Antibody replacements against ribonuclease VapC

The target is ribonuclease VapC from Bacteroidota: MAAEKIICDTDVIIDYFDTRKSRHEETRIILEQKIGFQHILISSITKMELISGANNKADLHKISKDINRFGVLLINPEINLRAIDLVQSYRLSHGLAIADAMIAATAIQTELKLFTYNIKDFKFISKLSLYKPE

The starting Fv, with heavy (HC) and light (LC) chains each numbered sequentially: VH: QVQLVQSGAEVKKPGASVKVSCKASGYFFELHAINWMRQAPGQGLEWMGWIDHFLKETKYADKFQGRVTFTLDTSISTAYMELSRLRSDDTAVYYCARDSVIFPAILYWGQGTLVTVSS VL: DVVMTQSPLSLPVTLGQPASISCRSSQSLLYSNGINLLHWYLQKPGQSPQLLIYKASNRYSGVPDRFSGSGSGTDFTLKISRVEAEDVGVYYCMQNVQEPYTFGQGTKLEIK

The two are predicted to dock like this:
Amino acid sequence: MAAEKIICDTDVIIDYFDTRKSRHEETRIILEQKIGFQHILISSITKMELISGANNKADLHKISKDINRFGVLLINPEINLRAIDLVQSYRLSHGLAIADAMIAATAIQTELKLFTYNIKDFKFISKLSLYKPE
Amino acid sequence: QVQLVQSGAEVKKPGASVKVSCKASGYFFELHAINWMRQAPGQGLEWMGWIDHFLKETKYADKFQGRVTFTLDTSISTAYMELSRLRSDDTAVYYCARDSVIFPAILYWGQGTLVTVSS
Amino acid sequence: DVVMTQSPLSLPVTLGQPASISCRSSQSLLYSNGINLLHWYLQKPGQSPQLLIYKASNRYSGVPDRFSGSGSGTDFTLKISRVEAEDVGVYYCMQNVQEPYTFGQGTKLEIK
């Protein structure tokens, strides 16, 4: 079967690296065994969110090194226009955040599934496909 | 809006090589594998393999191993299939097609390229 | 290799009548949790193949609801409830559960 490429949301990546998170072991199995590191991508928004979590330069270096293994999907005009449309469509009805709109737009425009634990924040977006590890 | 546009028909002699191009548009070329199939006149479809830029992987069906080469030029969103040491039974229509990860099926097909191998 | 066997190979049908095409695989196409990696394509005269049914029973976008797929494991069926003139062509089943991906021999549907 052709290898499935998956965009991982920020919460998934945090749970993968932080051993104190309750979903850490579950997330490790999914990313390492079900998906595989070479098939994992993150949006530029997710990369910026992870980097923003650094408390000092040593943290920043460690975070940057740890996430360097993942492919990064950059924003282009089509992704940006999609995100604007999502905000127009879902901000008032569902409280769609700008960051989540950009992440969803990345997944929609690249035709890849999004893996997130925040299902409620994304499930209402009709053109978005969510990855279900089970 | 996804399109795969292939190069034109070719006539080759036995022993020669042929290189078929497949220009993609309407999607992120580097993120989705390109499959190659062929169909001899009046016959069914035969899978030749795939190439994936993102994974840096290429797979050839055993039947074609050693004679076929898949390459990509991402700067012009174009895939290439080269088949060497041509025989008369290599006469076929050759197709490129985009693999899908959302529902794992071959989904978008090029228009086909007739390659005729005659002495 | 997984051998895909279609029957019949030739299928003349009167307009408006149902049609049924069988596909049998030499190995199970069941991938996980009831998912069968068996797909149906139509190749109309002079055209490239087009996807009709994916994962045994799911109609691709824009495919009329007169087309349906069923089956699991090694035995699969494509049905057309009422054949129309535009349905003429060669129907292929295809598996991608393992490489090499393989196609059935094709079923040529014609209006008689």

All structures and binding effects here are computed, not measured.

Q: If LC Asn33→Arg is made in this starting template, would you predict a stronger or weaker binder?

A: Much weaker. Asn33 grazes target Glu134, and with arginine no reliable complex is modelled. The contacts do not explain this, since arginine might seem to suit a nearby acid.

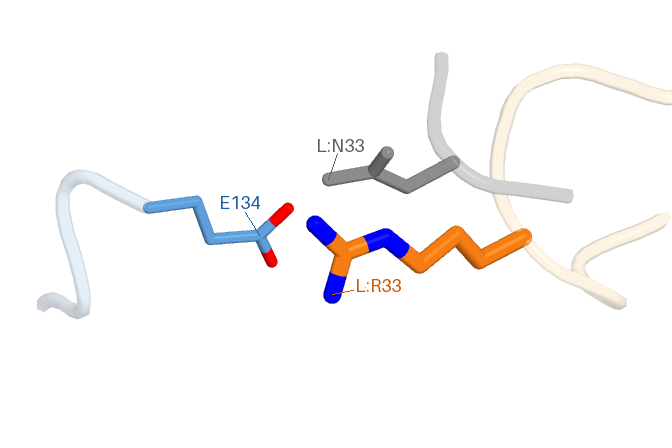
LC Asn33→Arg near target Glu134, with the old side chain gray, the new one orange and target residues blue. Here and below, any dashes link polar atoms that lie close in one sampled model; some don't hold up in repeat predictions, and the text doesn't count them.

Q: Is the target predicted to be bound less tightly after HC Leu31→Ile?

A: Yes, far less tightly. Leu31 rests against target Leu73 and Thr110, and its backbone hydrogen-bonds to target Lys5. Isoleucine leaves the antibody's placement uncertain, perhaps because branching nearer the backbone spoils that fit.

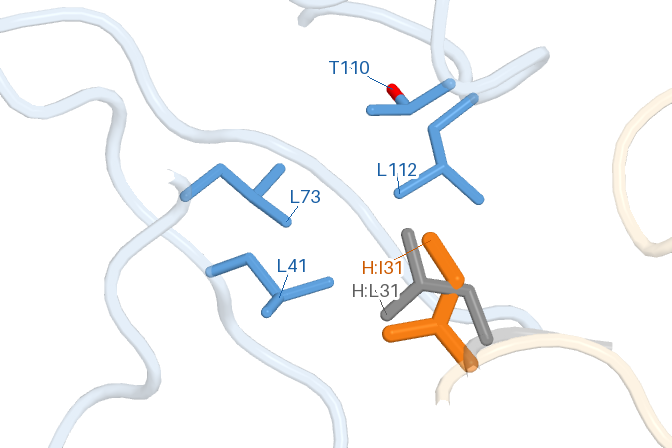
HC Leu31→Ile among target Leu41, Leu73, Thr110 and Leu112.

Q: What's the predicted binding outcome of LC Leu37→Phe?

A: A reduction. Leu37 lightly touches target Met1, and the phenylalanine design has no dependable docking. The ring may need more room than is available.

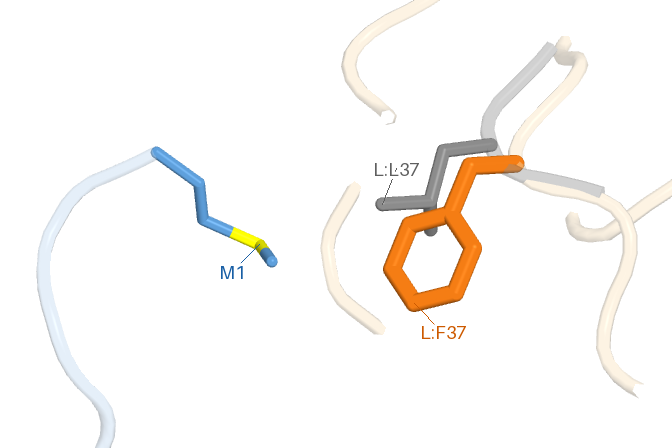
LC Leu37→Phe beside target Met1.

Q: Would HC His32→Phe/Asp99→Ser tighten or loosen the modelled grip?

A: Loosen it greatly. His32 hydrogen-bonds to the backbone of target Thr110 and lies against Glu111, while HC Asp99 brushes target Ala2. The new complex is uncertain. Phenylalanine cannot make that bond, but this design cannot separate the two replacements.

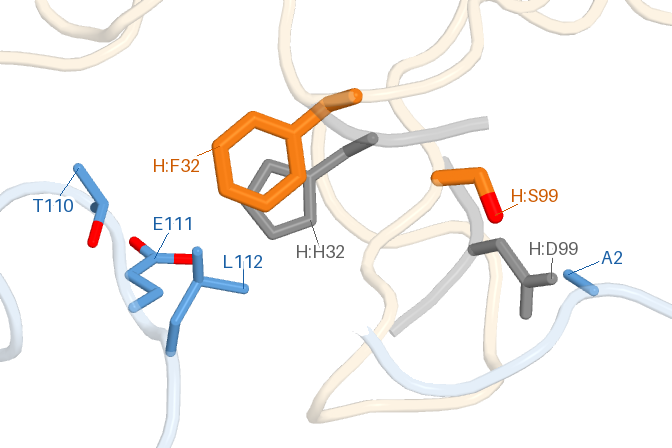
HC His32→Phe/Asp99→Ser with target Ala2, Thr110, Glu111 and Leu112.

Q: With HC Tyr27→Arg/Phe28→Gly, would you expect a stronger or weaker binder?

A: Much weaker. Tyr27 skims target Glu111, and HC Phe28 covers the target's helical Gln109 and Thr110. No clear binding arrangement remains. Lost aromatic packing, a looser loop or the added charge could each contribute.

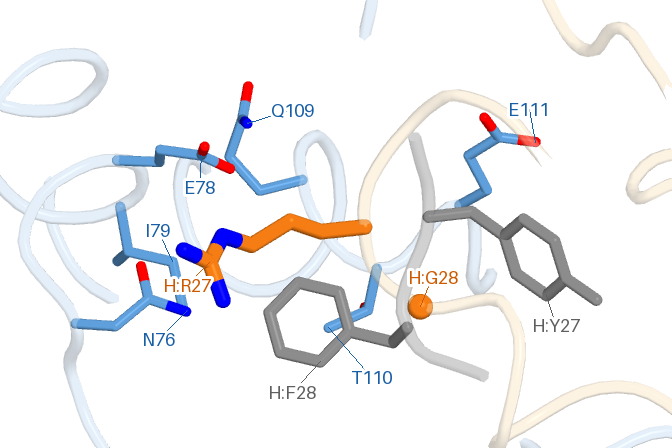
HC Tyr27→Arg/Phe28→Gly near target Gln109, Thr110 and Glu111.

Q: Will modelled binding be less tight after HC Arg98→Ser/Ile102→Thr?

A: Yes, by a wide margin. Both original residues engage target Glu111, arginine through a salt bridge and isoleucine through packing. The smaller polar pair gives no trustworthy complex, plausibly because charge pairing and nonpolar surface are given up together.

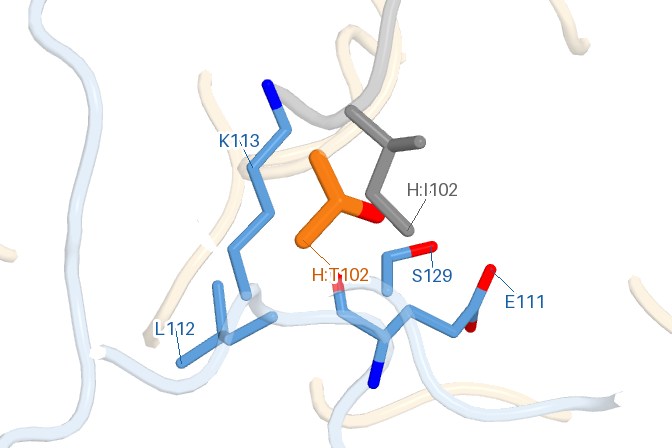
HC Ile102→Thr laid onto the template's pose, near target Glu111, Leu112, Lys113 and Ser129.

Q: What does HC Asp99→Met do to predicted binding?

A: It reduces it. Asp99 only just reaches target Ala2, and with methionine the docking is unresolved. So faint a contact does not explain the loss.

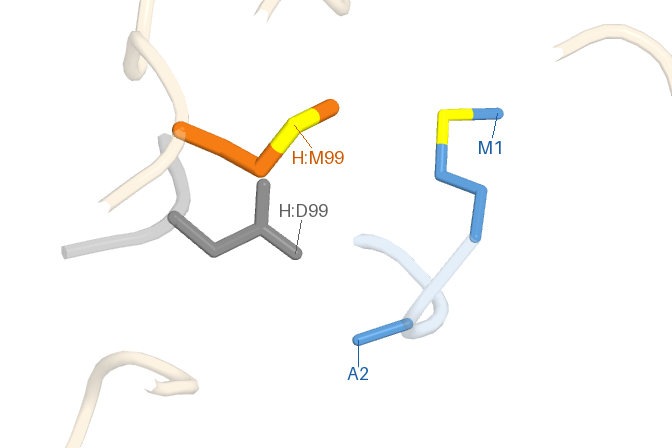
HC Asp99→Met beside target Met1 and Ala2.

Q: Would HC Phe54→Trp tighten or loosen the predicted hold?

A: Tighten it, and this design becomes the template. Tryptophan keeps phenylalanine's contacts with target Lys5 and Leu41 and also reaches Gly71. Its broader ring probably covers the leucine and the lysine's hydrocarbon stem more fully.

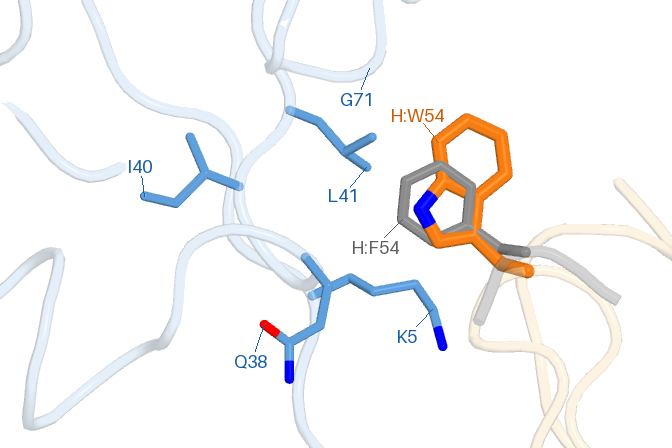
HC Phe54→Trp with target Lys5, Leu41 and Gly71.

Q: If HC Leu55→Val/Val101→Ala is made, is the predicted binder stronger or weaker?

A: Stronger, and both replacements join the template. Val55 meets target Gln38 and His39 as leucine does. Val101 presses on target Glu4 and Leu112, whereas alanine merely brushes them, Glu111 and Lys113. HC Trp54 also loses target Gly71, so the contacts leave the gain unexplained.

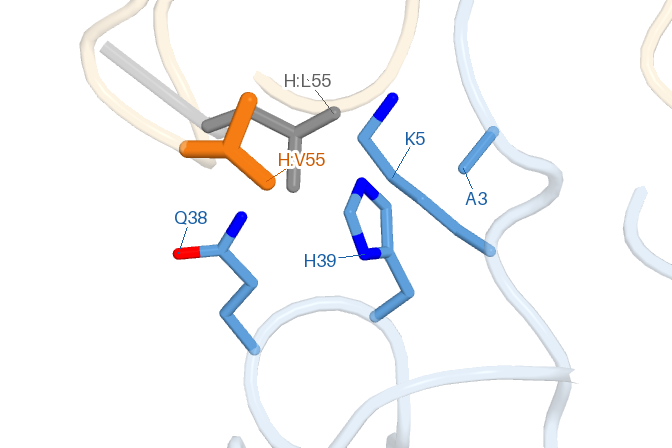
HC Leu55→Val near target Ala3, Lys5, Gln38 and His39.

Q: Is the target expected to be bound less tightly after LC Tyr31→Phe?

A: No, about equally tightly, so tyrosine stays. It scarcely meets target Met1, and phenylalanine makes no lasting contact. The hydroxyl seems to add little in this template.

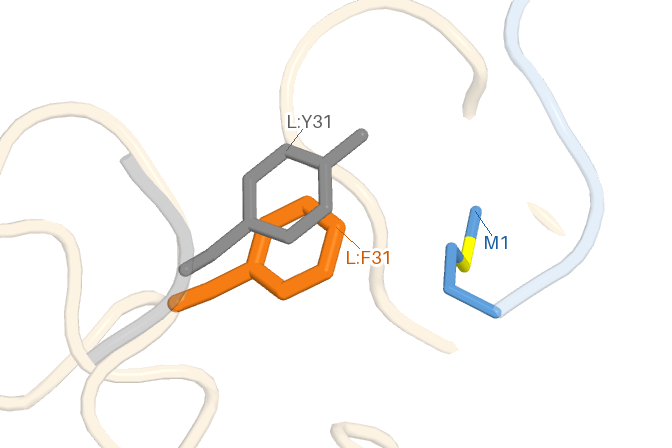
LC Tyr31→Phe beside target Met1.

Q: What's the computed binding outcome of HC Val55→Tyr?

A: A large reduction. Tyrosine keeps target Gln38 and His39, adds Ala3 and Lys5, and hydrogen-bonds to His39. Elsewhere HC Trp54 regains target Gly71 and LC Leu37 settles against target Met1, but HC Trp50 loses target Ala2. The added contacts do not account for the result; the bulky ring may force a poorer overall fit.

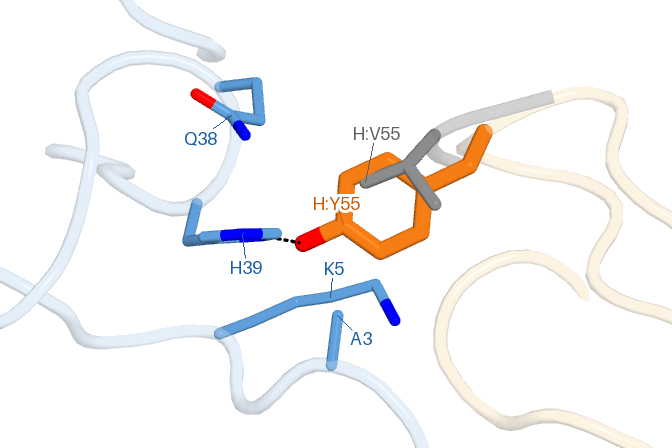
HC Val55→Tyr among target Ala3, Lys5, Gln38 and His39.

Q: Would HC Val55→Ala/LC Tyr101→Ala tighten or loosen the modelled grip?

A: Neither, likely, and the template stands. Ala55 retains only glancing contact with target Gln38 and His39. LC Ala101 gives up tyrosine's packing against target Met1 and its hydrogen bond to the Ala2 backbone. New contacts, HC Trp50 with target Met1 and HC Trp54 with target Gly71, may compensate.

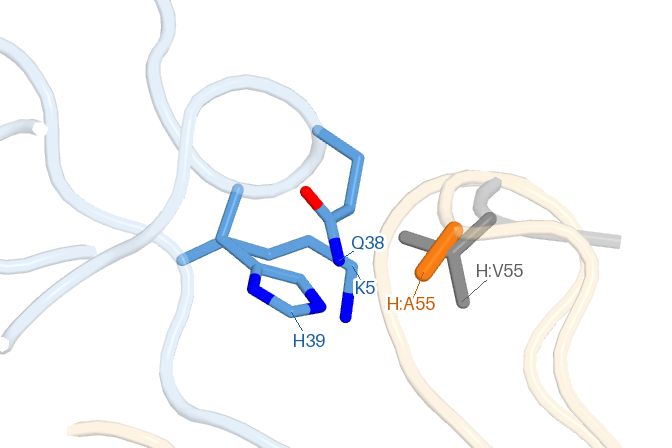
HC Val55→Ala near target Lys5, Gln38 and His39.

Q: If HC Ala101→Gln is made, would you predict a stronger or weaker binder?

A: Stronger, making this the template. Where alanine only skims the surface, glutamine lies against target Glu4 and Lys5 and hydrogen-bonds to the Lys5 backbone. Its length and amide tip appear to suit this polar loop.

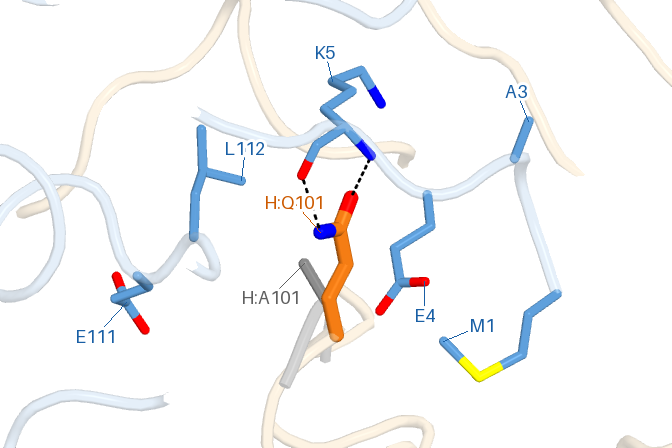
HC Ala101→Gln with target Glu4, Lys5, Glu111 and Leu112.

Q: Will predicted binding be less tight after HC His32→Phe alone?

A: Yes, far less tight. Phenylalanine still meets target Glu111 but loses histidine's hydrogen bond to the Thr110 backbone. With this replacement isolated, that bond looks important: a ring alone is apparently not enough.

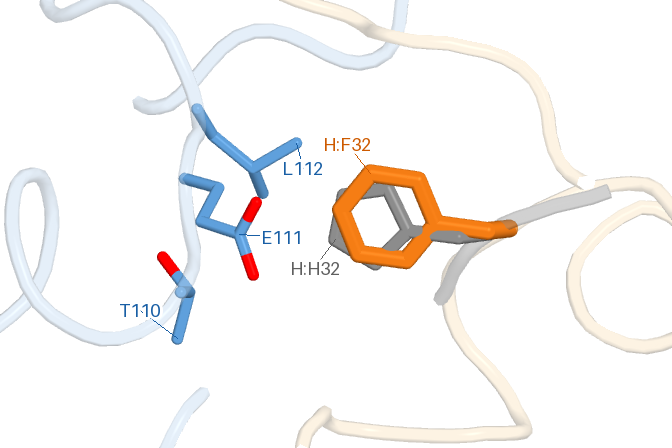
HC His32→Phe beside target Thr110, Glu111 and Leu112.

Q: What's the predicted binding outcome of HC Pro104→Leu/LC Val97→Leu?

A: An improvement, and both enter the template. HC Leu104 keeps proline's contact with target Met1 and adds Glu4. LC Leu97 forms a backbone-to-backbone hydrogen bond with Met1, where valine has no stable contact. LC Tyr31 now rests on Met1 and hydrogen-bonds to Glu4, while HC Gln101 shifts its packing from target Lys5 to Leu112. The pair seems to enclose the target's N-terminus better, though neither can be credited alone.

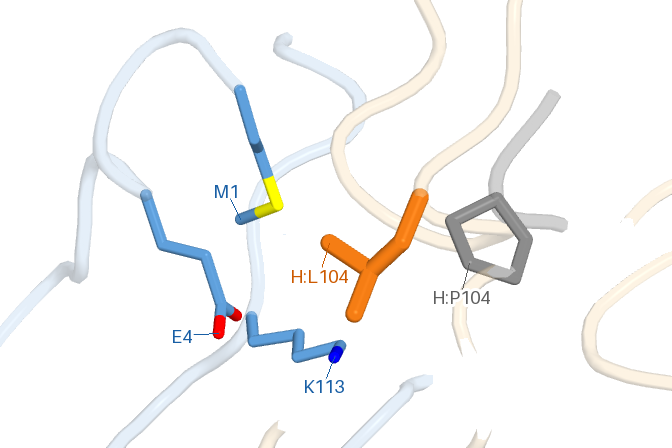
HC Pro104→Leu near target Met1, Glu4 and Lys113.

Q: Would LC Gln98→Tyr tighten or loosen the computed grip?

A: Neither, likely, so glutamine stays. Both side chains just graze target Met1. LC Glu99 loses its hydrogen bond to the Met1 backbone, with little apparent net cost.

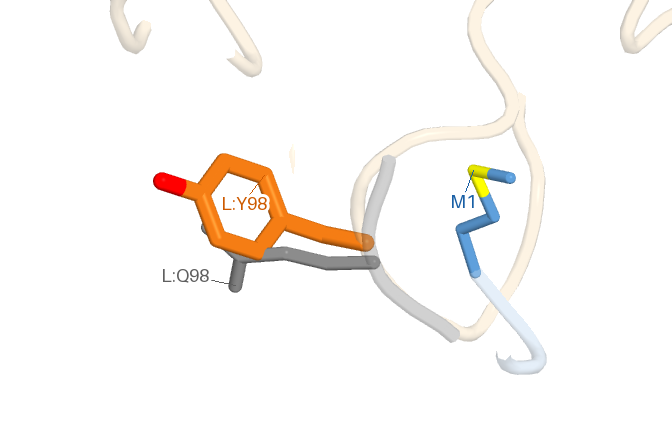
LC Gln98→Tyr beside target Met1.

Q: With LC Asn33→Gln, would you expect a stronger or weaker binder?

A: Neither; it is comparable, and the template is kept. Asn33 now sits against target Glu134, which glutamine only brushes, and LC Tyr101 loses its bond to the target Ala2 backbone. A neutral amide seems tolerated, unlike arginine in the starting template.

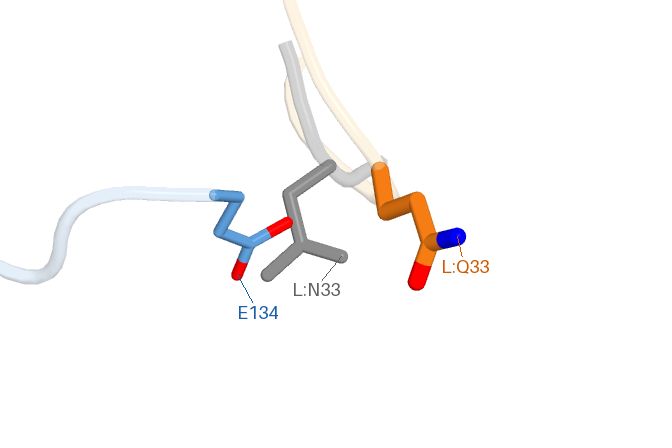
LC Asn33→Gln near target Glu134.

The best design carries HC Phe54→Trp/Leu55→Val/Val101→Gln/Pro104→Leu and LC Val97→Leu. It has a confidently modelled interface and is predicted to bind far better than the start: VH: QVQLVQSGAEVKKPGASVKVSCKASGYFFELHAINWMRQAPGQGLEWMGWIDHWVKETKYADKFQGRVTFTLDTSISTAYMELSRLRSDDTAVYYCARDSQIFLAILYWGQGTLVTVSS VL: DVVMTQSPLSLPVTLGQPASISCRSSQSLLYSNGINLLHWYLQKPGQSPQLLIYKASNRYSGVPDRFSGSGSGTDFTLKISRVEAEDVGVYYCMQNLQEPYTFGQGTKLEIK

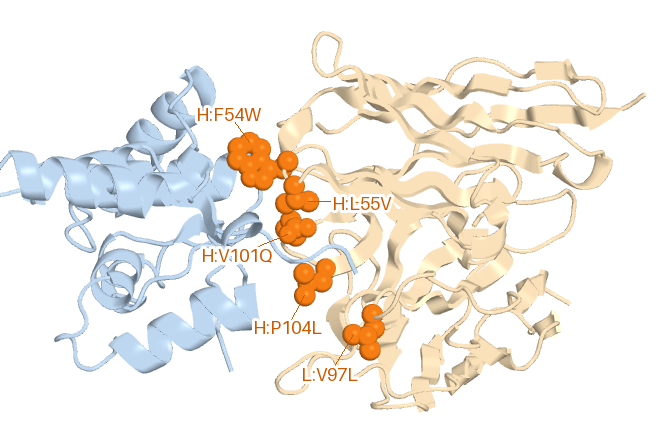
The final complex, with the target pale blue, the binder pale orange and side chains that differ from the start as orange spheres.

Q: What does this target want from a binder?

A: Around target Gln109 to Glu111, the predictions favor keeping the HC's aromatic Phe28, aliphatic Leu31 and Ile102, hydrogen-bonding His32 and positive Arg98, though only Leu31 and His32 are tested singly. Around target Lys5, they favor the HC Asp52 salt bridge, a broad ring at HC 54 and a glutamine at HC 101 that reaches the target backbone. A modest side chain at HC 55 suits target Gln38 and His39, and leucines at HC 104 and LC 97 together suit the region around target Met1.

The predictions disfavor tyrosine at HC 55, isoleucine at HC 31, phenylalanine at HC 32 or LC 37, methionine at HC 99 and arginine at LC 33. Good fit appears to matter more than simply adding contacts.